The target here is a polymerase nucleotidyl transferase domain-containing protein from the Patescibacteria group, and the sequence shown may be just one domain of it. Proteins of this broad family typically transfer a nucleotide onto another molecule.

Target sequence: MDLQTIKQQALPVLKKHRVSRAAVFGSAVQGEMTAESDVDFLVELPNDVHGFDYIALKLDLEDELKKSLGRDVDVVEYKLIKPSLKSYILPTQMPIY

The binder is an antibody Fv, a heavy variable domain (VH) paired with a light one (VL). Residue numbers simply count along each chain as shown, not by an antibody numbering scheme.

Starting binder: VH: EVKLVESGGGLVQPGGSLTLSCATSGFTLSFYYMYWVRQTPEKRLEWVAYIDVYDDDTYYSDAVKGRFTISRDNAKNTLFLQMSRLKSEDTAVYYCARFWMMNMDYWGQGTSVTVSS VL: DVVMTQTPLSLPVSLGDQASISCRSSQSLLDPDGNNLLHWYLQKPGQSPKLLIYKASNRASGVPDRFSGSGSGTDFTLKISRVEAEDLGVYFCSQGLEIDPVTFGGGTKLEIK

Predicted structure:
Amino acid sequence: MDLQTIKQQALPVLKKHRVSRAAVFGSAVQGEMTAESDVDFLVELPNDVHGFDYIALKLDLEDELKKSLGRDVDVVEYKLIKPSLKSYILPTQMPIY
Amino acid sequence: EVKLVESGGGLVQPGGSLTLSCATSGFTLSFYYMYWVRQTPEKRLEWVAYIDVYDDDTYYSDAVKGRFTISRDNAKNTLFLQMSRLKSEDTAVYYCARFWMMNMDYWGQGTSVTVSS
Amino acid sequence: DVVMTQTPLSLPVSLGDQASISCRSSQSLLDPDGNNLLHWYLQKPGQSPKLLIYKASNRASGVPDRFSGSGSGTDFTLKISRVEAEDLGVYFCSQGLEIDPVTFGGGTKLEIK
């Protein structure tokens, strides 16, 4: 599965969940994907959703991306990137929107 | 097509100030790390400053820290370098560069800054 | 800071010659994914630097296949199989592993004998 296909299939799911900023990172961007590889997403989630609603939003997003792409996904929020990984992850992102 | 165009260079006296601009097109400026890199009269390349994505945190070489400020206006697709308290050792050609996949994949044409007493 | 050392500083050639430029780093440039974050830029006369080779061995878009990069860890080489007039200029290596700061080699001027 190539990056353009990932982008096209993920876009409607991301918009449905009110994601304001999104990118792909990791092996999908670096040409290292296997058939078993997860697709890693960076996202900015709505800032007006808290508590249980926030957890539900994140889990629903992950589940629907998994269904849309036919493989496991990891969703990482921009604001929660570990500081030690930031300078490697962010310069290598492939923006969706 | 990705395009970067620097402007605002010139001749300035020591202690003076100057603001460089980098007009960008062909990509969304806010999604990419952006660098200012300078080339000295001896032709050495040196990083000056960069701005990251999402938080827009700014980083500076020791040579310019406290004197230069990198910023961007995403609505105008423009990167800036505000330079103050300029010194003769700041004389260089200044390039803006897009940083992606851990390298500088696109460079502007450069703008010349000469600091002369 | 990661120190980048290029040799030679000047490389006089005749058109059609093979050329070879060396770059050494003060520490390994392997990232956690096994990529060598060593890049080559070419600055043609009167122009800005332009990406030539990324991740040690990958040619940038539009770069002819007479350019090849090799090496791993701390020792890297750029080769030009048959030098053409458009290849003349200054070649810089750069490391992208530590971006604070990104560092450059001192350059190698490829020029006609």

The site on the target mixes greasy and charged ground. Arg21, Ala22 and Ala23 lie on a strand, with Glu44, Met94, Pro95 and Tyr97 also in strands. Helices supply Val29, Gln30, Tyr78, Lys79, Lys86, Ser87, Tyr88 and Leu90, and loops add Glu32 and the run from Pro91 to Gln93. In the starting model, VH did most of the work. Its Asp55 and Asp57 formed salt bridges with the target's Lys86, Trp100 hydrogen-bonded to the backbone of Gln93, and Met101 and Met102 lay across the Pro91 loop. VL sat nearer Tyr88 and Ser87.

Every structure and every binding outcome below is a computed prediction; nothing was measured in a lab. Each round made one or two edits to the running best, and only an edit set predicted to bind better was carried forward.

Round one put serine in place of VH Phe99, a third-loop residue whose ring rested against the target's Pro91. Relative to the running best, predicted binding deteriorated sharply, so Phe99 stayed. The model gave no pose clear enough to read the serine's contacts. A likely reason is size: serine is small and polar, and cannot cover a proline as a phenyl ring can.

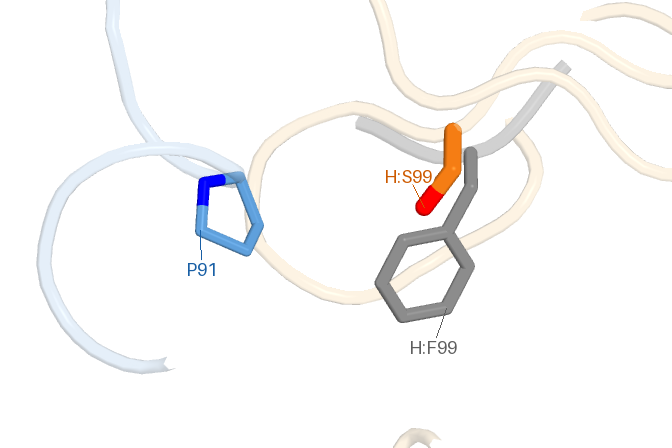
VH Phe99 (gray) and its serine replacement (orange) beside the target's Pro91 (blue). The close-ups each come from a single predicted structure, whose polar contacts are dashed; the text follows the consensus of the predictions, so the two can differ.

Round two made two edits in the second VH loop: asparagine in place of Tyr54 and tryptophan in place of Asp55. Tyr54 had hydrogen-bonded to Glu44 and lain against Glu44, Tyr78 and Lys79, while Asp55 held a salt bridge with Lys86. The way I see it, the pair was a loss for predicted binding, and neither was kept. Asn54 now sat against Lys86 and Leu90, and Trp55 against Lys79. The backbone hydrogen bond to Arg21 moved from VH Ser30 to Val53. Losing a negative charge opposite Lys86 may have hurt, though the two edits can't be separated.

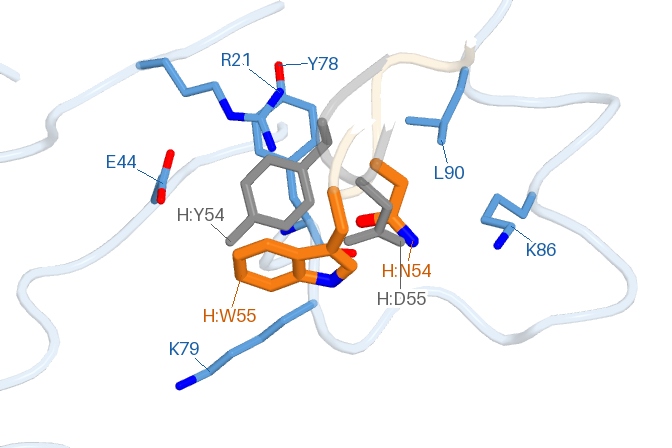
Asparagine at VH 54 and tryptophan at VH 55, with target residues Arg21, Glu44, Tyr78, Lys79, Lys86 and Leu90.

Round three placed histidine at VH Tyr33 and glutamate at VH Asp57. Tyr33 had rested against Leu90 and Pro91, and Asp57 had paired with Lys86. Applied to the running best, the two edits strongly disfavored binding in the prediction, and both were dropped. No dependable pose emerged, so the new contacts are unknown. Histidine is smaller and more polar than tyrosine, which may suit the greasy Leu90 and Pro91 less well, but the glutamate could share the blame.

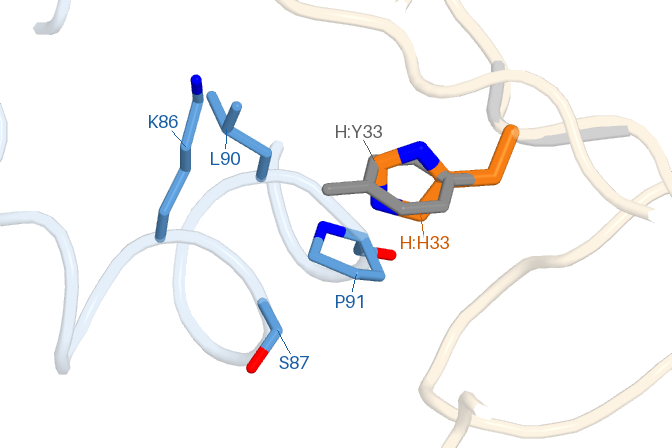
Histidine in place of VH Tyr33, laid onto the earlier design's pose, near Lys86, Ser87, Leu90 and Pro91 of the target.

Round four moved to the light chain, with tyrosine in place of VL Ile99, which had sat against the target's Ser87. Logged as a single edit, it came with worsened predicted affinity, and isoleucine stayed. Tyr99 kept touching Ser87 and its side chain gained a hydrogen bond to the backbone of Ser84. Elsewhere, though, VL Asp31 lost its hydrogen bond and contact with Tyr88, and VL Asn35 lost its hydrogen bond to Gln30. The bulkier side chain may have cost more at its neighbors than it earned itself.

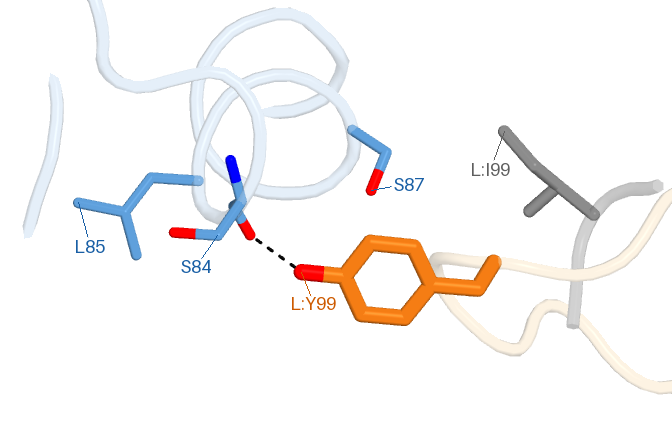
Tyrosine in place of VL Ile99, with the old binder laid onto the new pose, near Ser84, Leu85 and Ser87 of the target.

Round five paired tyrosine in place of VH Phe31 with glutamate in place of VH Tyr54. Phe31 had lain against Arg21, Pro95 and Tyr97, with its backbone hydrogen-bonded to Gln93; Tyr54 still had its bond to Glu44. For this variant, predicted target affinity came out lower than the running best's, and both edits were set aside. Tyr31 gained side-chain hydrogen bonds to the backbones of Ala22 and Tyr97, and Glu54 formed a salt bridge with Lys86. But Glu54 no longer touched Glu44, perhaps because two acids repel each other. Which edit cost more is unclear.

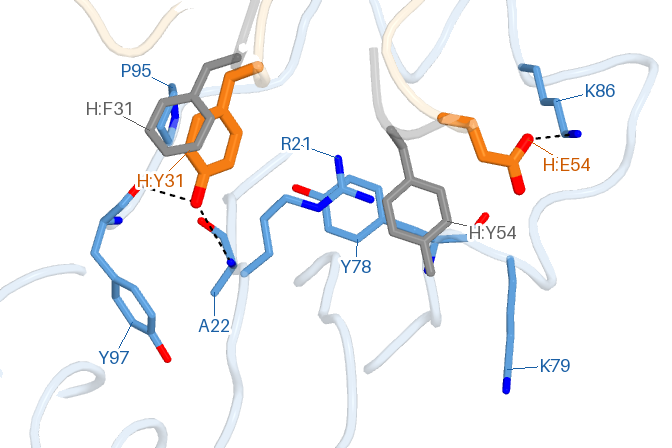
Tyrosine at VH 31 and glutamate at VH 54, with target residues Arg21, Ala22, Tyr78, Lys79, Lys86, Pro95 and Tyr97.

Round six put threonine in place of VH Val53, which had rested on Leu90, and asparagine in place of VL Asp100, which had no steady contact with the target. My comment on the pair: it seemed to help binding, by the prediction, and both edits were carried forward. Thr53 kept its place against Leu90 and added a hydrogen bond to Arg21. VH Phe31 also picked up contacts with Ala22, Ala23 and Gln93, while VL Asn35 lost its bond to Gln30. Asn100 still touched nothing steadily. Threonine's hydroxyl gives Arg21 a polar partner that valine can't, which may be part of the gain, but the edits were never tested apart.

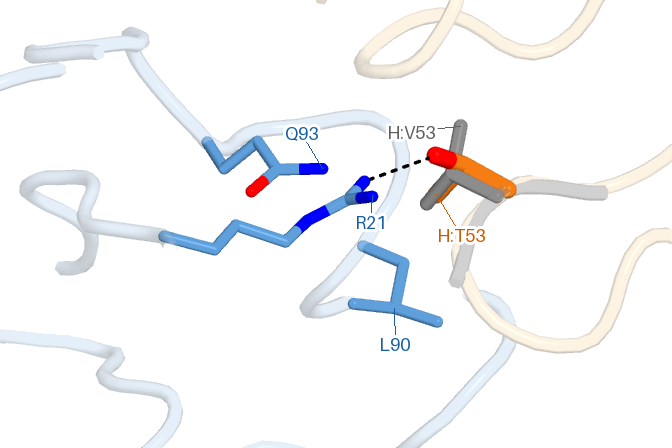
Threonine in place of VH Val53, near Arg21, Leu90 and Gln93 of the target.

Round seven tried lysine in place of VH Phe31, now touching Arg21, Ala22, Ala23, Gln93, Pro95 and Tyr97, together with tyrosine in place of VL Leu37, which had no steady target contact. Entered against the new running best, the pair showed a large predicted deterioration, and neither edit was kept. The pose was too uncertain to read. Lysine's positive charge beside Arg21 is a plausible problem, though the light-chain edit clouds the picture.

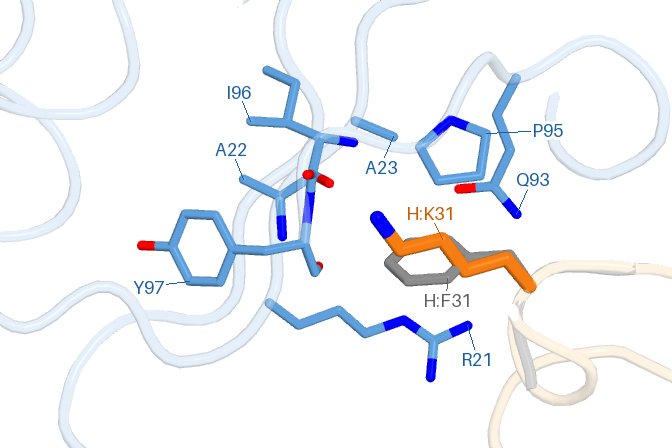
Lysine in place of VH Phe31, laid onto the earlier design's pose, among Arg21, Ala22, Ala23, Gln93, Pro95, Ile96 and Tyr97 of the target.

Round eight returned to VH Phe31, with the same contacts as before, and replaced it with methionine alone. The way I see it, this was a gain for predicted binding, and Met31 joined the running best. The contacts don't explain why: methionine touched only Arg21 and Pro95, fewer residues than phenylalanine had, while the backbone hydrogen bond to Gln93 held.

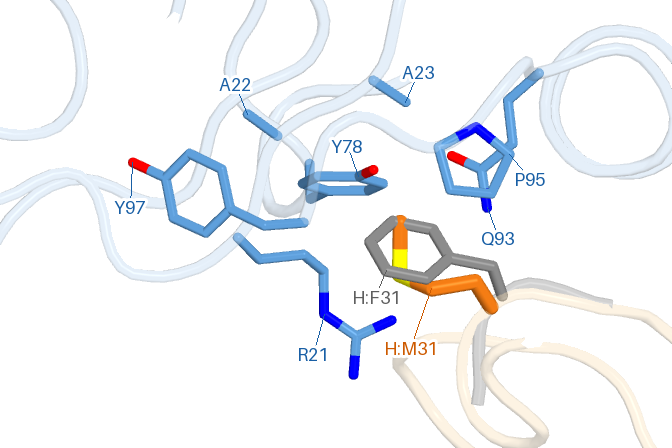
Methionine in place of VH Phe31, with target residues Arg21, Ala22, Ala23, Tyr78, Gln93, Pro95 and Tyr97.

Round nine put phenylalanine in place of VH Tyr54 and methionine in place of VL Lys55. Tyr54 bonded to Glu44 and lay against Arg21, Glu44, Tyr78 and Lys79; Lys55 made only a glancing contact with Gln30. Applied to the running best, the pair strongly disfavored binding in the prediction, so both old residues stayed. Phe54 touched the same four residues but lost the hydrogen bond to Glu44. VH Ser30's backbone bond to Arg21 also went, as did Met101's contact with Gln30. The missing tyrosine hydroxyl is the obvious suspect, with the caveat that two edits were made.

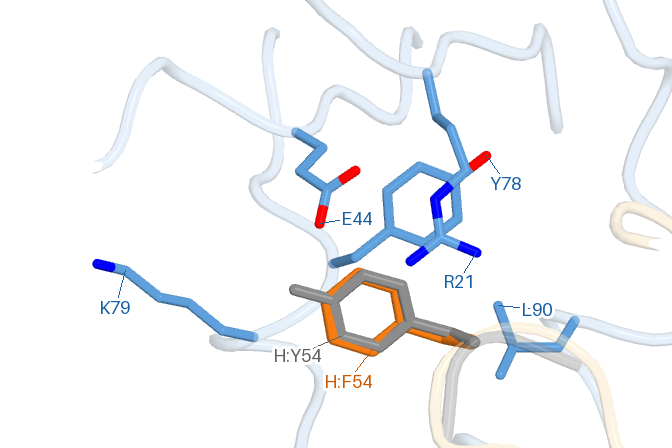
Phenylalanine in place of VH Tyr54, near Arg21, Glu44, Tyr78, Lys79 and Leu90 of the target.

Round ten made one edit, leucine in place of VH Tyr33, the residue lying against Leu90 and Pro91. Logged with much worsened predicted affinity, it was not kept. Leucine touched the same two residues, so the list of contacts alone doesn't account for the drop. What leucine lacks is the tyrosine's larger aromatic ring and hydroxyl, and that probably matters here.

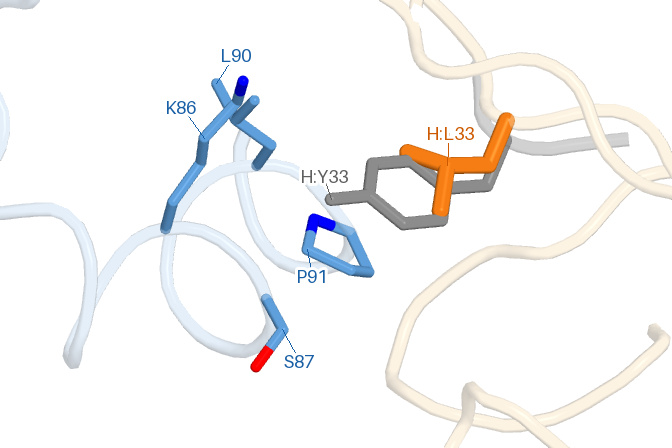
Leucine in place of VH Tyr33, near Lys86, Ser87, Leu90 and Pro91 of the target.

Round eleven put aspartate in place of VH Met31, which rested on Arg21 and Pro95 and bonded to Gln93 through its backbone. Predicted target affinity was lower than the running best's, and methionine stayed. Asp31 did form a salt bridge with Arg21, kept the backbone bond and still touched Pro95. The likely catch is that a short, charged side chain gives up methionine's greasy reach, and the new charge pair didn't make up for it.

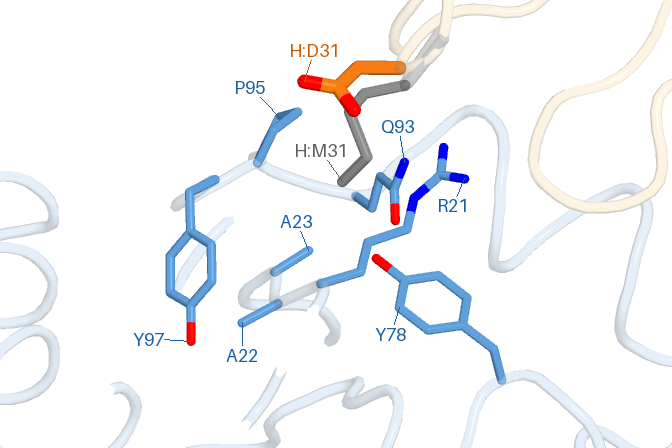
Aspartate in place of VH Met31, with target residues Arg21, Ala22, Ala23, Tyr78, Gln93, Pro95 and Tyr97.

Round twelve edited the light chain twice: leucine in place of Asp31, which hydrogen-bonded to Tyr88 and lay against it, and proline in place of Glu98, which had no steady target contact. Comment attached to the pair: it seemed to help predicted binding, and both edits were carried forward. Leu31 stayed against Tyr88 without the hydrogen bond, and Pro98 now rested on Ser87 and Tyr88. Ile99 traded its side-chain contact with Ser87 for a backbone hydrogen bond to it. More nonpolar surface against the Tyr88 ring may explain the gain, though the two edits can't be told apart.

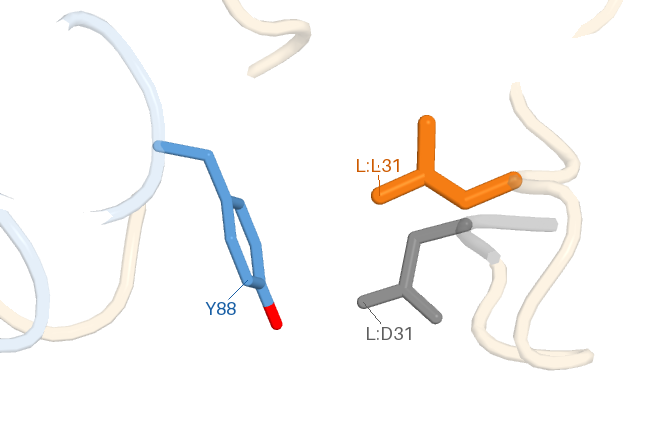
Leucine in place of VL Asp31, beside the target's Tyr88.

Round thirteen tested aspartate in place of VH Met31 again, now with the new light chain. Met31's contacts were unchanged: Arg21, Pro95 and the backbone bond to Gln93. Relative to this running best, predicted binding deteriorated once more, and methionine remained. The same salt bridge with Arg21 appeared, and the same trade of greasy reach for charge is the likely reason. The light-chain changes didn't alter the verdict.

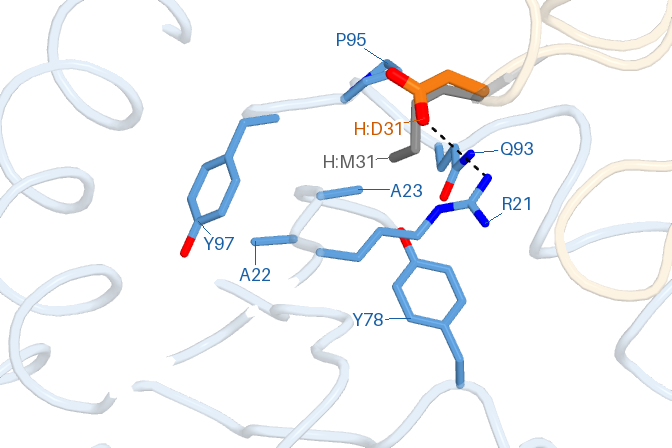
Aspartate in place of VH Met31 in the updated design, with target residues Arg21, Ala22, Ala23, Tyr78, Gln93, Pro95 and Tyr97.

Round fourteen kept to that position, with tyrosine in place of VH Met31 and the same starting contacts. The way I see it, this was a non-event for predicted binding, and methionine was retained. Tyr31 added contact with Tyr97 and side-chain hydrogen bonds to the backbones of Ala22 and Tyr97, and kept the backbone bond to Gln93. Why those extras brought no predicted gain isn't clear from the contacts.

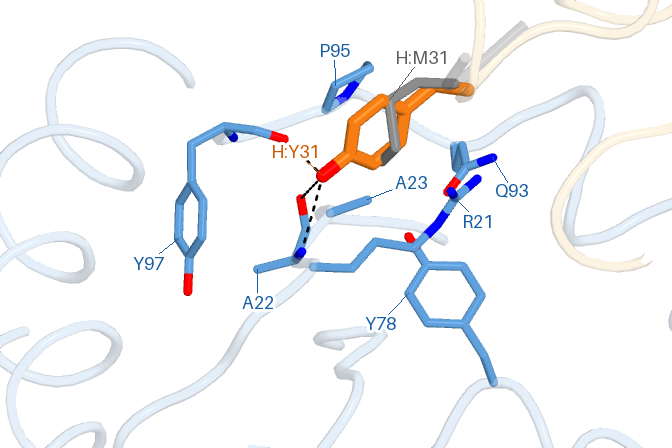
Tyrosine in place of VH Met31, with target residues Arg21, Ala22, Ala23, Tyr78, Gln93, Pro95 and Tyr97.

Round fifteen put methionine in place of VL Asp33, which by now only grazed Tyr88. Applied to the running best, the edit disfavored binding in the prediction, and aspartate stayed. Met33 actually settled more firmly against Tyr88, so the contacts don't explain the loss.

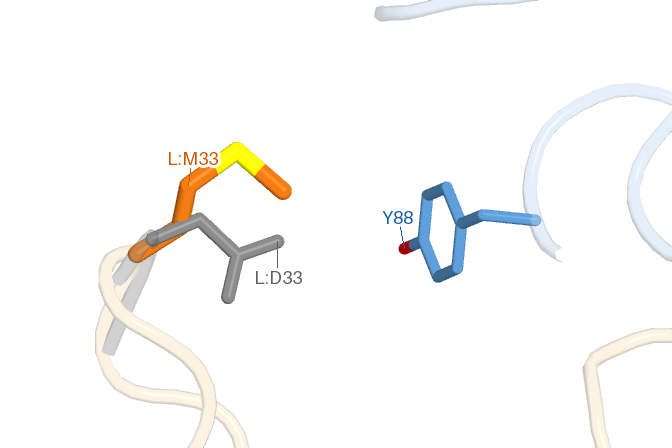
Methionine in place of VL Asp33, beside the target's Tyr88.

Round sixteen combined histidine in place of VH Tyr33 with phenylalanine in place of VH Tyr54. Tyr33 lay on Leu90 and Pro91; Tyr54 touched Arg21, Glu44 and Tyr78 and hydrogen-bonded to Glu44. Logged together, they brought a large predicted loss of affinity, and neither was kept. No trustworthy pose came out. Both replacements give up a tyrosine hydroxyl, and histidine is also the smaller ring, which fits the earlier rounds at these positions.

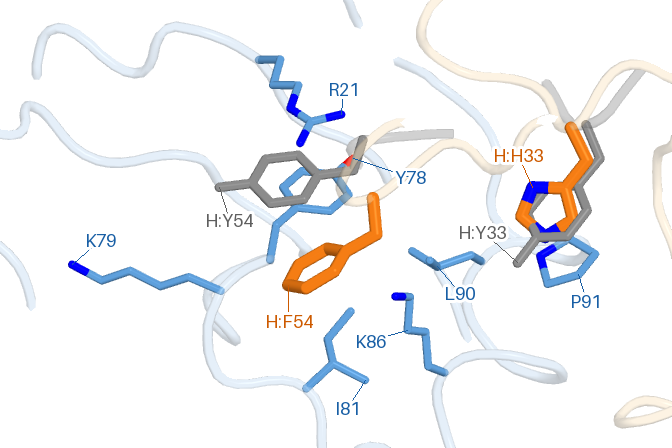
Histidine at VH 33 and phenylalanine at VH 54, with target residues Arg21, Tyr78, Lys79, Ile81, Lys86, Leu90 and Pro91.

The overall best was therefore the design standing after round twelve. It differs from the start by Met31 and Thr53 in VH and by Leu31, Pro98 and Asn100 in VL, and it was predicted to bind far better than the start.

Final binder: VH: EVKLVESGGGLVQPGGSLTLSCATSGFTLSMYYMYWVRQTPEKRLEWVAYIDTYDDDTYYSDAVKGRFTISRDNAKNTLFLQMSRLKSEDTAVYYCARFWMMNMDYWGQGTSVTVSS VL: DVVMTQTPLSLPVSLGDQASISCRSSQSLLLPDGNNLLHWYLQKPGQSPKLLIYKASNRASGVPDRFSGSGSGTDFTLKISRVEAEDLGVYFCSQGLPINPVTFGGGTKLEIK

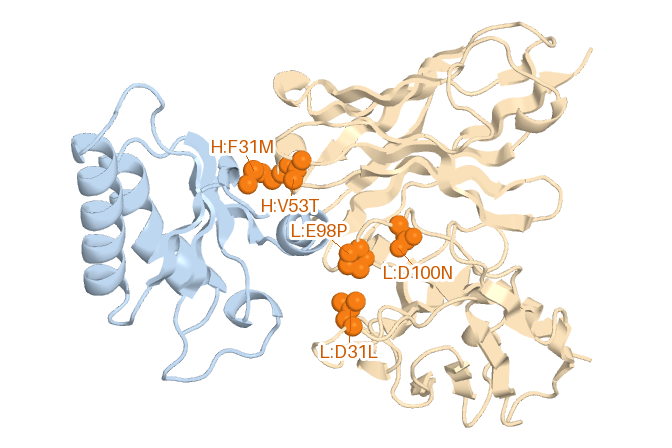
The whole final complex, with the target in pale blue, the binder in pale orange and the side chains that differ from the start as orange spheres.

So what does this target want from a binder? The predictions favor tyrosine at VH 33, against Leu90 and Pro91: leucine alone cost a great deal, and histidine did badly both times, though always with a partner edit. They also favor tyrosine at VH 54, where a ring and a hydroxyl together serve Tyr78 and Glu44. Asparagine, glutamate and phenylalanine all lost there, but never as lone edits. Phe99 belongs against Pro91, at least compared with serine.

At VH 31, near Arg21 and Pro95, the favored side chain is sizeable and uncharged. Methionine beat phenylalanine and matched tyrosine, aspartate lost twice despite its salt bridge, and lysine fared worst, in company with another edit. At VH 53, threonine can both touch Leu90 and bond to Arg21, though its gain came alongside VL Asn100.

Lys86 calls for acids. In the final model VH Asp52, Asp55 and Asp57 all pair with it, and swapping 55 for tryptophan or 57 for glutamate went with losses, again in paired edits. On the light chain, nonpolar residues at 31 and 98 look suited to Tyr88, as a pair. Isoleucine is favored over tyrosine at 99, and aspartate over methionine at 33 for reasons the contacts don't show. VH Trp100, Met101 and Met102 also hold the Pro91 to Gln93 loop in the model, but no edit tested them.

The broad caution is to avoid trimming the aromatic residues, and not to trust a new salt bridge or hydrogen bond by itself: several edits gained one and were still predicted to bind no better, or worse.